# Mutating an antibody Fv against a DUF1840 protein

The surface this antibody covers is mostly helical, with some adjoining loop, and it mixes charged, polar and small nonpolar side chains. It belongs to a DUF1840 domain-containing protein from Burkholderiales.

Target sequence: MLYKFKSKATGDLIMLEPNGRRVLQLIGKSPDPTGIIQPAQMPAAIAALEAAVAQEEAEHKAAEQEAEAKGEKLPPKADTVSLRQRAVPFIDMLRRSEAAGHDVVWGV

Starting Fv: VH: EVQLVESGGGLVQPGGSLRLSCAASGFIFRLSQIHWVRQAPGKGLEWVASINLIVGSTSYADSVKGRFTISADTSKNTAYLQMNSLRAEDTAVYYCARQFDIYIRYWGQGTLVTVSS VL: DIQMTQSPSSLSASVGDRVTITCRASQSIYDFLAWYQQKPGKAPKLLIYSADKLQSGVPSRFSGSRSGTDFTLTISSLQPEDFATYYCQQADSSPRTFGQGTKVEIK

Computed backbone of the complex, before any changes:
Amino acid sequence: MLYKFKSKATGDLIMLEPNGRRVLQLIGKSPDPTGIIQPAQMPAAIAALEAAVAQEEAEHKAAEQEAEAKGEKLPPKADTVSLRQRAVPFIDMLRRSEAAGHDVVWGV
Amino acid sequence: EVQLVESGGGLVQPGGSLRLSCAASGFIFRLSQIHWVRQAPGKGLEWVASINLIVGSTSYADSVKGRFTISADTSKNTAYLQMNSLRAEDTAVYYCARQFDIYIRYWGQGTLVTVSS
Amino acid sequence: DIQMTQSPSSLSASVGDRVTITCRASQSIYDFLAWYQQKPGKAPKLLIYSADKLQSGVPSRFSGSRSGTDFTLTISSLQPEDFATYYCQQADSSPRTFGQGTKVEIK
Repeated sequence: MLYKFKSKATGDLIMLEPNGRRVLQLIGKSPDPTGIIQPAQMPAAIAALEAAVAQEEAEHKAAEQEAEAKGEKLPPKADTVSLRQRAVPFIDMLRRSEAAGHDVVWGV
Repeated sequence: EVQLVESGGGLVQPGGSLRLSCAASGFIFRLSQIHWVRQAPGKGLEWVASINLIVGSTSYADSVKGRFTISADTSKNTAYLQMNSLRAEDTAVYYCARQFDIYIRYWGQGTLVTVSS
Repeated sequence: DIQMTQSPSSLSASVGDRVTITCRASQSIYDFLAWYQQKPGKAPKLLIYSADKLQSGVPSRFSGSRSGTDFTLTISSLQPEDFATYYCQQADSSPRTFGQGTKVEIK
């Protein structure tokens, strides 16, 4: 199943269900089939997503440094799409929606 | 360094009330999600309640709905668990824990609540 | 509610043994599963998140895997400090639910 996020400030953003559920949980929203993010909530949501992205990248970098120090390679990832790649379009939607004063909605 | 320090546990009679506190430091409290998880003596872990400070929402386990209230004071970086109508089965160590990403990552050391006559 | 069924409830093993603990979710939770270690008198400690990702500071002898709704924690070579109880937890839905725990005893 899919999440389709809509804003009058941007084009639609589509995510596979697990990706949408994770993103909503990262910003403190229940991963319900329908919902809304109001402009007043967007600064905190952006900050939460940016913090989660930074943490994932720091953990990956630390793992690379440890493996290099041991002369090893990291195992291949089963899923090659990073949180940054999934989150950046959503952060962009939130930033543009906040600037324009428009809600982000899904399931409607 | 993330720290969570629980306090307010103790002995209380059935039907009584108790308020637990969770003093937090080392992270942006107002952007966090805080959980209470309990563990009865010799038993496993049971999730109790959470508060999402990003959006101000709360959630509760069925076993405590209507009796427990989770809250927070962002000016004090402190979360609370108000426990009313306590029962013997509420006897447990209560942990305050901080979520990062979607996972509960950081735990306090717990505070013991004993509900006994 | 999502039931997490963990097995075995306890096991005994020697230092150096490979130890495997399993957890089954009653419905799809994707890879939204965490493993925790708890030593007596201490708070739980996160070991694995996203089913197979190692938390910072956790030794590489710990690993996690997923096959559908079945999840596995493996300790490749058991050490004396690995004496503990292990819990899985699903992070997909509220209420968050834990497995019953697996007590690992060192012979």

All structures and outcomes here are computed, not measured, and real binding may differ. Antibody residues are marked HC (heavy chain) or LC (light chain), and unmarked residues are the target's. Numbering is sequential along each chain. Each trial is compared with the parent sequence, the best design up to that point.

## Trial 1: HC I102N

Does the HC I102N variant lose affinity for the target?

Prediction: Yes, much affinity is lost. The isoleucine, in CDR-H3, rests against R22 and Q25, whereas the asparagine variant cannot be placed reliably. A polar amide probably substitutes poorly for hydrocarbon against the stems of these long side chains.

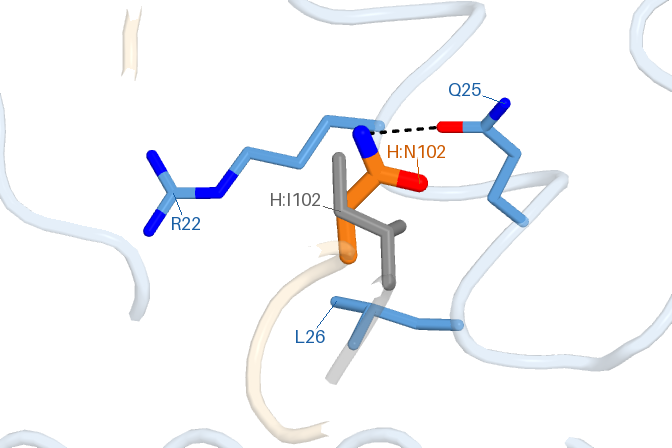
HC I102N beside R22, Q25 and L26, with the old side chain gray, the new one orange and target residues blue. The close-ups each come from a single predicted structure, whose polar contacts are dashed; only those that persist from model to model count as bonds in the text.

## Trial 2: LC Y30H + LC R96A

Does LC Y30H + LC R96A improve complementarity at the interface?

Prediction: No, binding worsens sharply. LC Y30, in CDR-L1, hydrogen-bonds to E17 and lies against P18 and R21, while LC R96, in CDR-L3, only grazes Q25. The variant has no dependable pose, and neither mutation can be blamed individually.

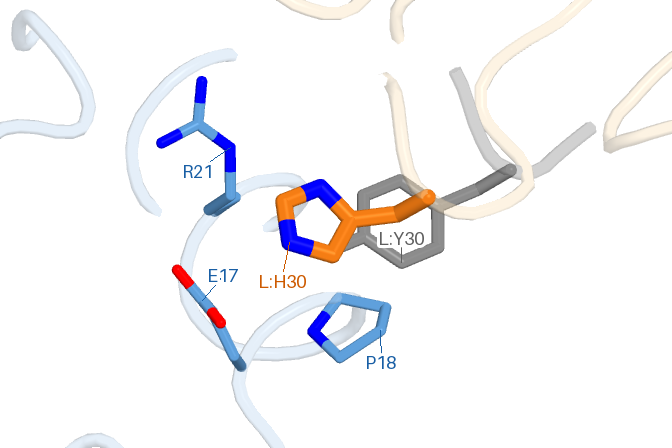
LC Y30H near E17, P18 and R21.

## Trial 3: HC R105K

Is the HC R105K variant a stronger binder?

Prediction: Yes, stronger. Arginine and lysine both form a salt bridge from CDR-H3 to E59. Lysine's compact charged tip may fit better, though the contacts do not explain the gain. The mutation joins the parent sequence.

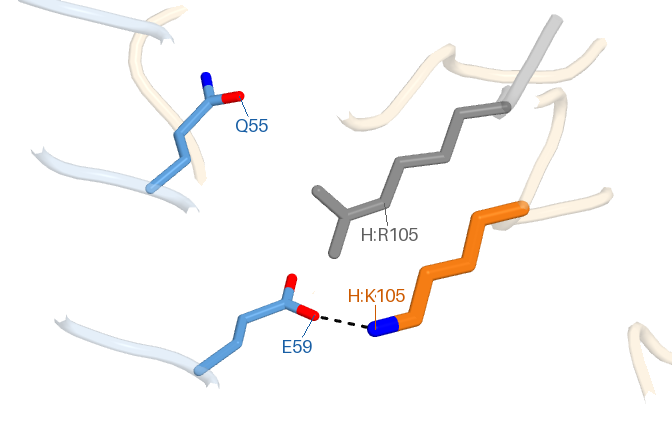
HC R105K near Q55 and E59.

## Trial 4: HC F100D

Is HC F100D affinity-enhancing, affinity-reducing or affinity-neutral?

Prediction: Affinity-reducing. The CDR-H3 phenylalanine covers Q55, E56 and E59. Aspartate gives up that packing and puts a negative charge close to E59, where repulsion is likely. HC I102 also loses contact with R22.

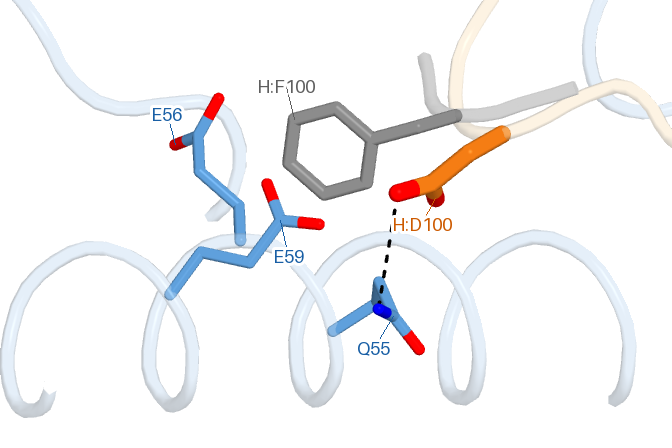
HC F100D with Q55, E56 and E59.

## Trial 5: HC I102L + LC Y30F

Does HC I102L + LC Y30F raise binding?

Prediction: It does. Leucine keeps isoleucine's contacts with R22 and Q25 and also reaches the nonpolar L26. Phenylalanine still lies against E17, P18 and R21, but lacks the hydroxyl that bonds to E17. This trial cannot apportion the credit, and both mutations are carried forward.

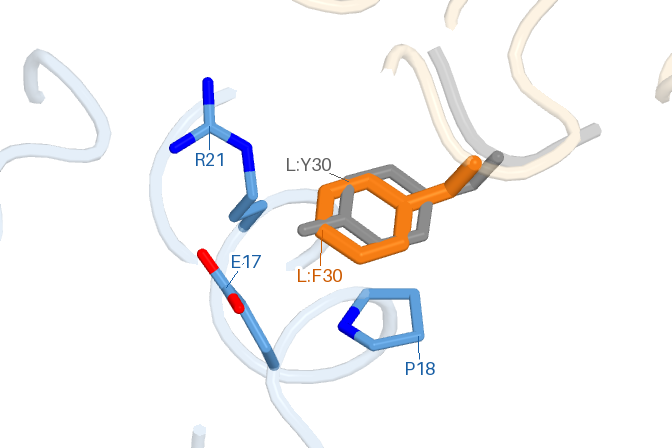
LC Y30F against E17, P18 and R21.

## Trial 6: HC K105R

Could you tell me whether the HC K105R variant loses or gains affinity relative to the parent sequence?

Prediction: It loses a great deal of affinity. The salt bridge to E59 persists, but HC L102 slips off L26 while HC L31 meets A47. Arginine may seat the antibody differently, and the result agrees with trial 3 in favoring lysine.

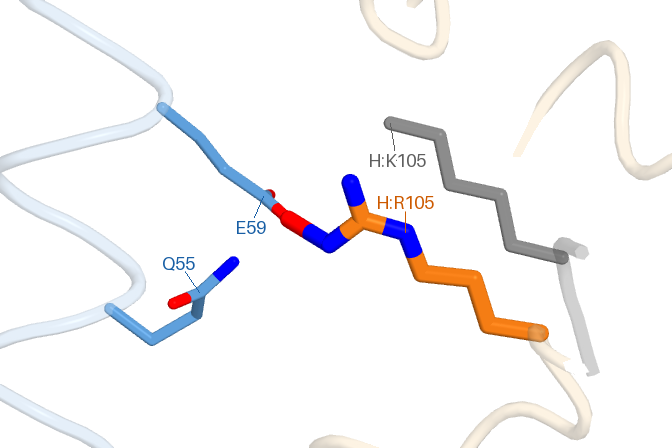
HC K105R near Q55 and E59.

## Trial 7: HC S57R

Does the HC S57R variant lose affinity?

Prediction: Yes, affinity is lost. The CDR-H2 serine skims G28, whereas arginine reaches S30. Elsewhere, HC L31 meets A47, HC N52 meets G28 and HC Q33 bonds to the Q25 backbone, but HC L102 leaves L26. The new contacts apparently do not compensate for the rearrangement.

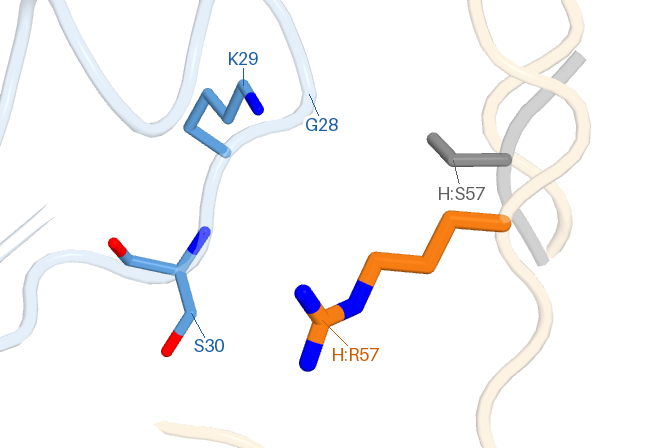
HC S57R beside G28, K29 and S30.

## Trial 8: HC D101G + LC F30M

Does HC D101G + LC F30M make the interface more complementary?

Prediction: No, binding becomes far worse, with no trustworthy pose. HC D101, in CDR-H3, forms a salt bridge with R22, although it also sits near the like-charged E56. Glycine removes that charge and may loosen the loop, while methionine replaces the ring covering E17, P18 and R21. Either mutation could contribute.

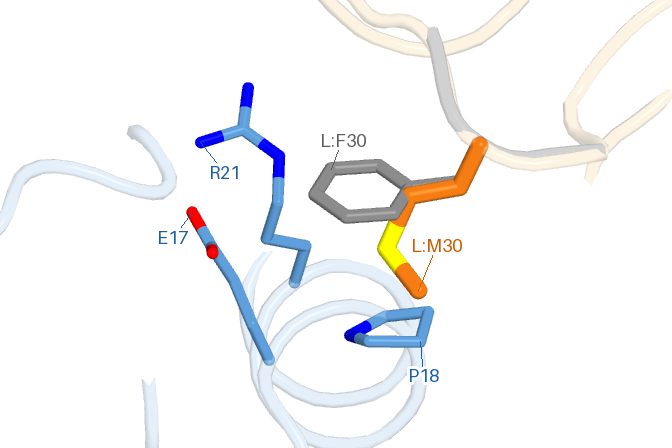
LC F30M near E17, P18 and R21, with the variant laid onto the parent's pose.

## Trial 9: HC Y106K

Is the HC Y106K variant a stronger binder?

Prediction: No, it is weaker. The CDR-H3 tyrosine hydrogen-bonds to E59, but lysine finds no lasting partner despite its complementary charge. The three contacts gained elsewhere in trial 7 reappear, while HC F100 leaves E56 and HC L102 leaves L26. The rigid ring probably positions a hydrogen-bond donor better than a flexible chain does.

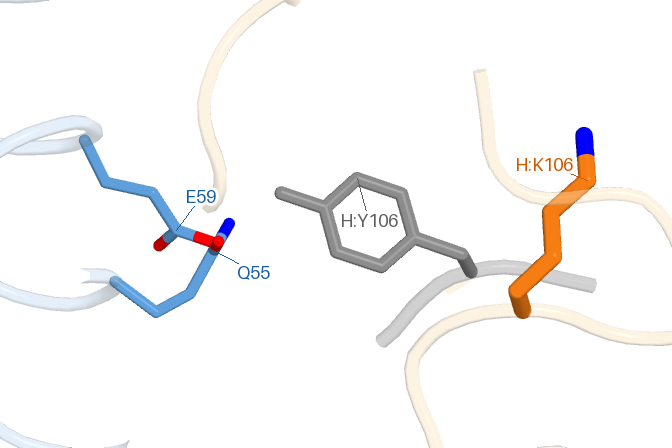
HC Y106K near Q55 and E59.

## Trial 10: LC F30Y

How would you categorise the effect of LC F30Y on affinity?

Prediction: Affinity-neutral. Tyrosine keeps the packing and restores the hydrogen bond to E17, while LC D92 loses its backbone bond to R21. Since the hydroxyl makes little net difference, HC I102L probably accounts for the gain in trial 5. The parent sequence keeps phenylalanine.

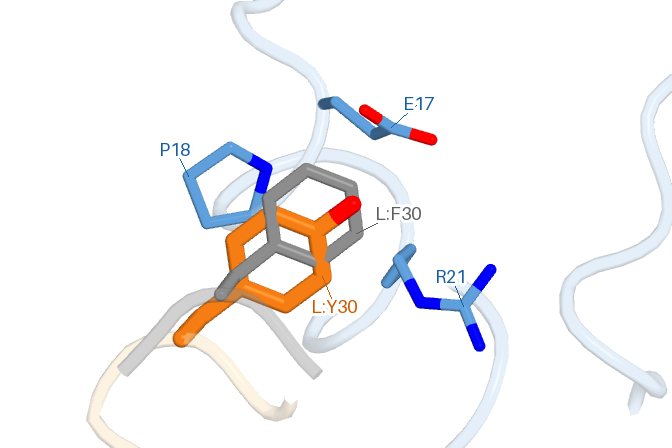
LC F30Y against E17, P18 and R21.

## Trial 11: HC N52H

Does HC N52H raise binding?

Prediction: It does. Histidine preserves this CDR-H2 position's hydrogen bond to the L26 backbone and adds packing against G28. Glycine leaves the backbone exposed, which plausibly suits a flat ring. HC Y106 also settles against E59, and HC D101 no longer crowds E56. The mutation enters the parent sequence.

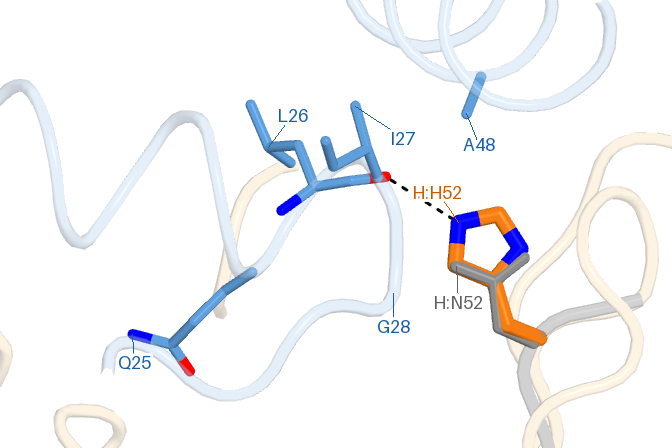
HC N52H with Q25, L26, I27, G28 and A48.

## Trial 12: LC K53R

Would you tell me whether the LC K53R variant loses or gains affinity?

Prediction: Neither gain nor loss. The CDR-L2 lysine only brushes A78 and D79, and arginine makes no persistent contact. The position seems too peripheral for this swap to matter, so lysine stays.

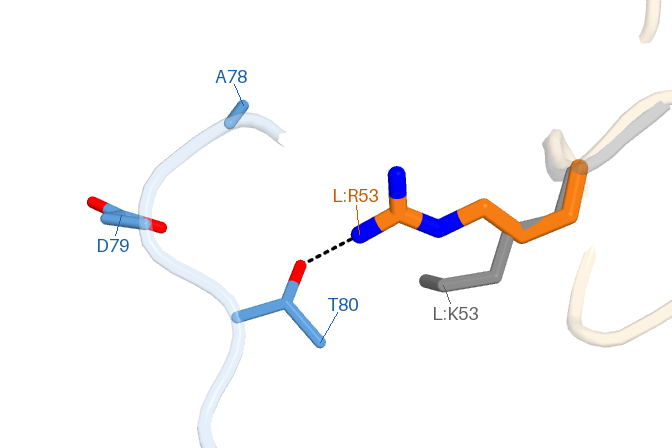
LC K53R near A78, D79 and T80.

## Trial 13: HC Q99L

Does the HC Q99L variant lose affinity?

Prediction: No, affinity is preserved. This CDR-H3 residue bonds to Q55 through its backbone, which leucine does equally well. LC F32 gains contact with R22 without evident benefit, and the mutation is not kept.

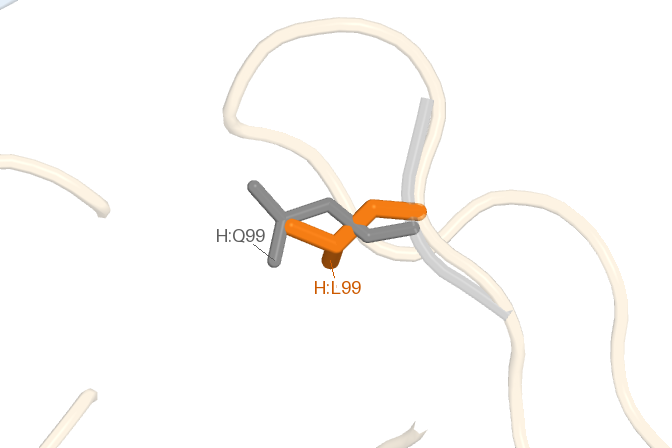
HC Q99L, with no target residue close enough to be drawn.

## Trial 14: HC V55T + HC S57A

Does HC V55T + HC S57A improve the fit to the target?

Prediction: No, binding is essentially unchanged. In CDR-H2, valine's glancing contacts with I27, A44 and A48 give way to threonine packing on A44. Alanine rests on G28, which serine only skims, and HC H52 reaches I27 and A48. Added contacts need not mean a better design, and neither mutation is retained.

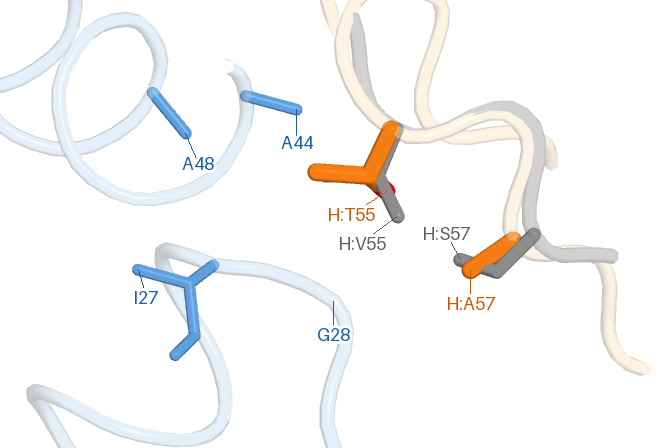
HC V55T + HC S57A beside I27, G28, A44 and A48.

## Trial 15: HC L102E

Is the HC L102E variant a stronger binder?

Prediction: No, it is much weaker. Leucine nestles against R22, Q25 and L26, whereas the glutamate variant has no convincing pose. Pairing with R22 might seem possible, but this result and trial 1 suggest that the site needs a nonpolar side chain.

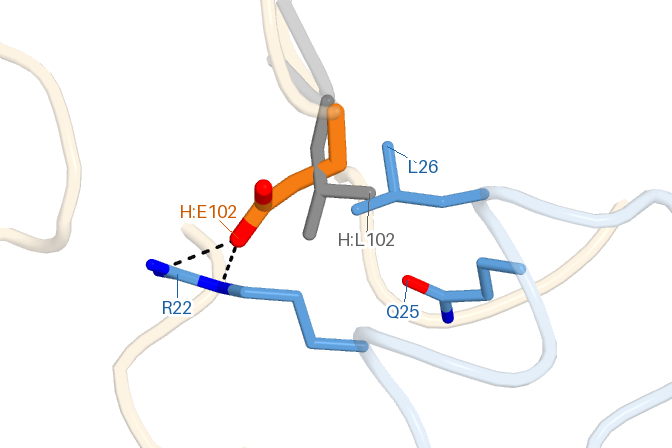
HC L102E beside R22, Q25 and L26.

## Trial 16: HC F100H

Does HC F100H count as affinity-enhancing, affinity-reducing or affinity-neutral?

Prediction: Affinity-reducing. Histidine still contacts Q55 and E59 and adds a hydrogen bond to Q55, but it no longer covers E56. HC Y106 also stops packing against E59. Together with trial 4, this suggests that broad nonpolar coverage matters more here than a polar group.

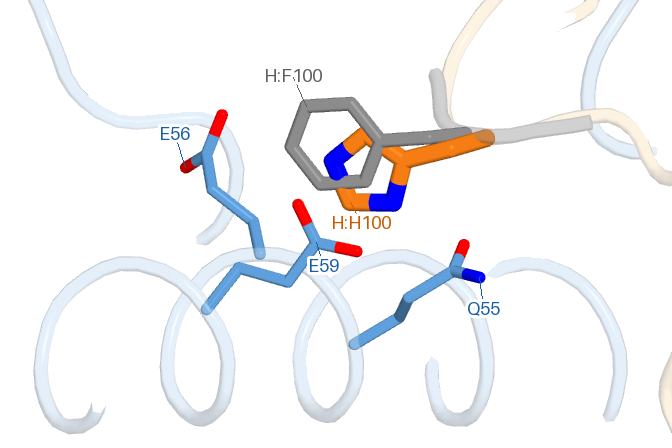
HC F100H with Q55, E56 and E59.

## Trial 17: HC R98E + LC S56A

Does HC R98E + LC S56A raise binding?

Prediction: It doesn't; it lowers it. In CDR-H3, glutamate hydrogen-bonds to Q55 where arginine only grazes Q55 and E59, and HC D101 again sits close to E56. In CDR-L2, serine brushes A63 and E66, and alanine only A63. Reversing a charge beside an acidic helix is a plausible cause, but the mutations are not tested separately.

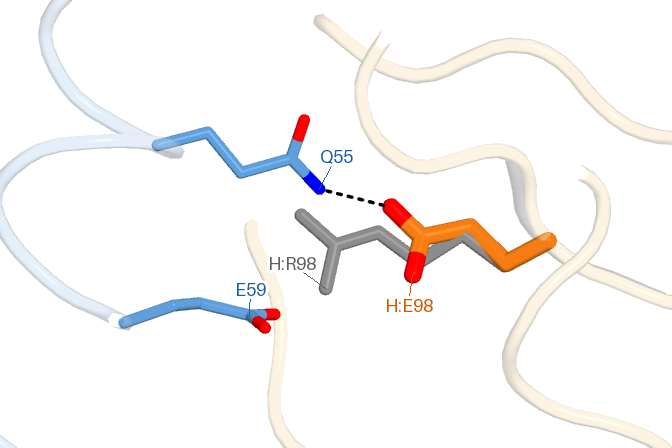
HC R98E near Q55 and E59.

## Trial 18: LC F30M

Could you say whether the LC F30M variant loses or gains affinity?

Prediction: Neither gain nor loss. Methionine covers E17, P18 and R21 as phenylalanine does. LC F32 gains contact with R22, while HC H52 leaves G28 and LC D92 loses its backbone bond to R21. This tolerance points to HC D101G as the likelier cause in trial 8, although the parent sequence differs. Phenylalanine stays.

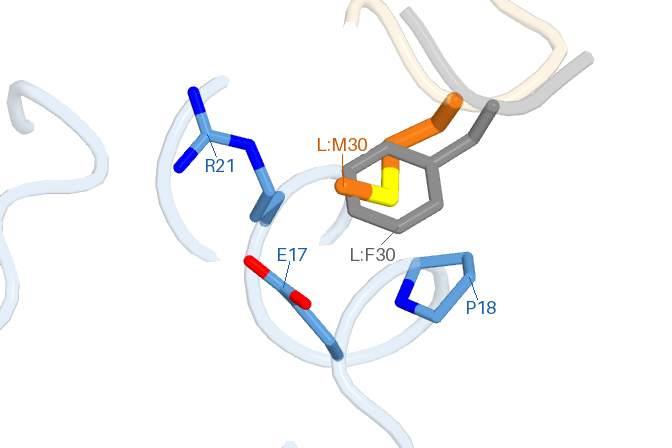
LC F30M against E17, P18 and R21.

## The final design

The best design comes from trial 11 and carries HC N52H + HC I102L + HC R105K + LC Y30F. Its interface is modelled with confidence, and it is predicted to bind far better than the starting Fv.

Final Fv: VH: EVQLVESGGGLVQPGGSLRLSCAASGFIFRLSQIHWVRQAPGKGLEWVASIHLIVGSTSYADSVKGRFTISADTSKNTAYLQMNSLRAEDTAVYYCARQFDLYIKYWGQGTLVTVSS VL: DIQMTQSPSSLSASVGDRVTITCRASQSIFDFLAWYQQKPGKAPKLLIYSADKLQSGVPSRFSGSRSGTDFTLTISSLQPEDFATYYCQQADSSPRTFGQGTKVEIK

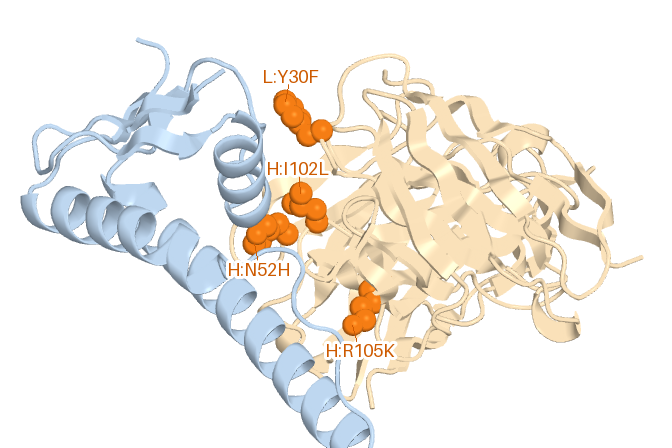
The whole final complex, with the target pale blue, the binder pale orange and side chains that differ from the start as orange spheres.

## What this target wants from a binder

The predictions favor an interface centered on CDR-H3, with leucine at HC 102 against R22, Q25 and L26, and phenylalanine at HC 100 across Q55, E56 and E59. Lysine at HC 105 and tyrosine at HC 106 both engage E59, and aspartate at HC 101 pairs with R22.

Around that core, they favor histidine at HC 52 for the L26 backbone and G28. LC 30 accepts phenylalanine, tyrosine or methionine over E17, P18 and R21. HC I54 on A44, A47 and A48, LC F32 on P18, and LC D92 at R21 and Q25 also contribute contacts, though no trial mutates them.

The predictions argue against polar or charged replacements at HC 100 and HC 102, arginine at HC 57 or HC 105, and lysine at HC 106. Less certainly, they disfavor removing HC D101 or adding negative charge at HC 98.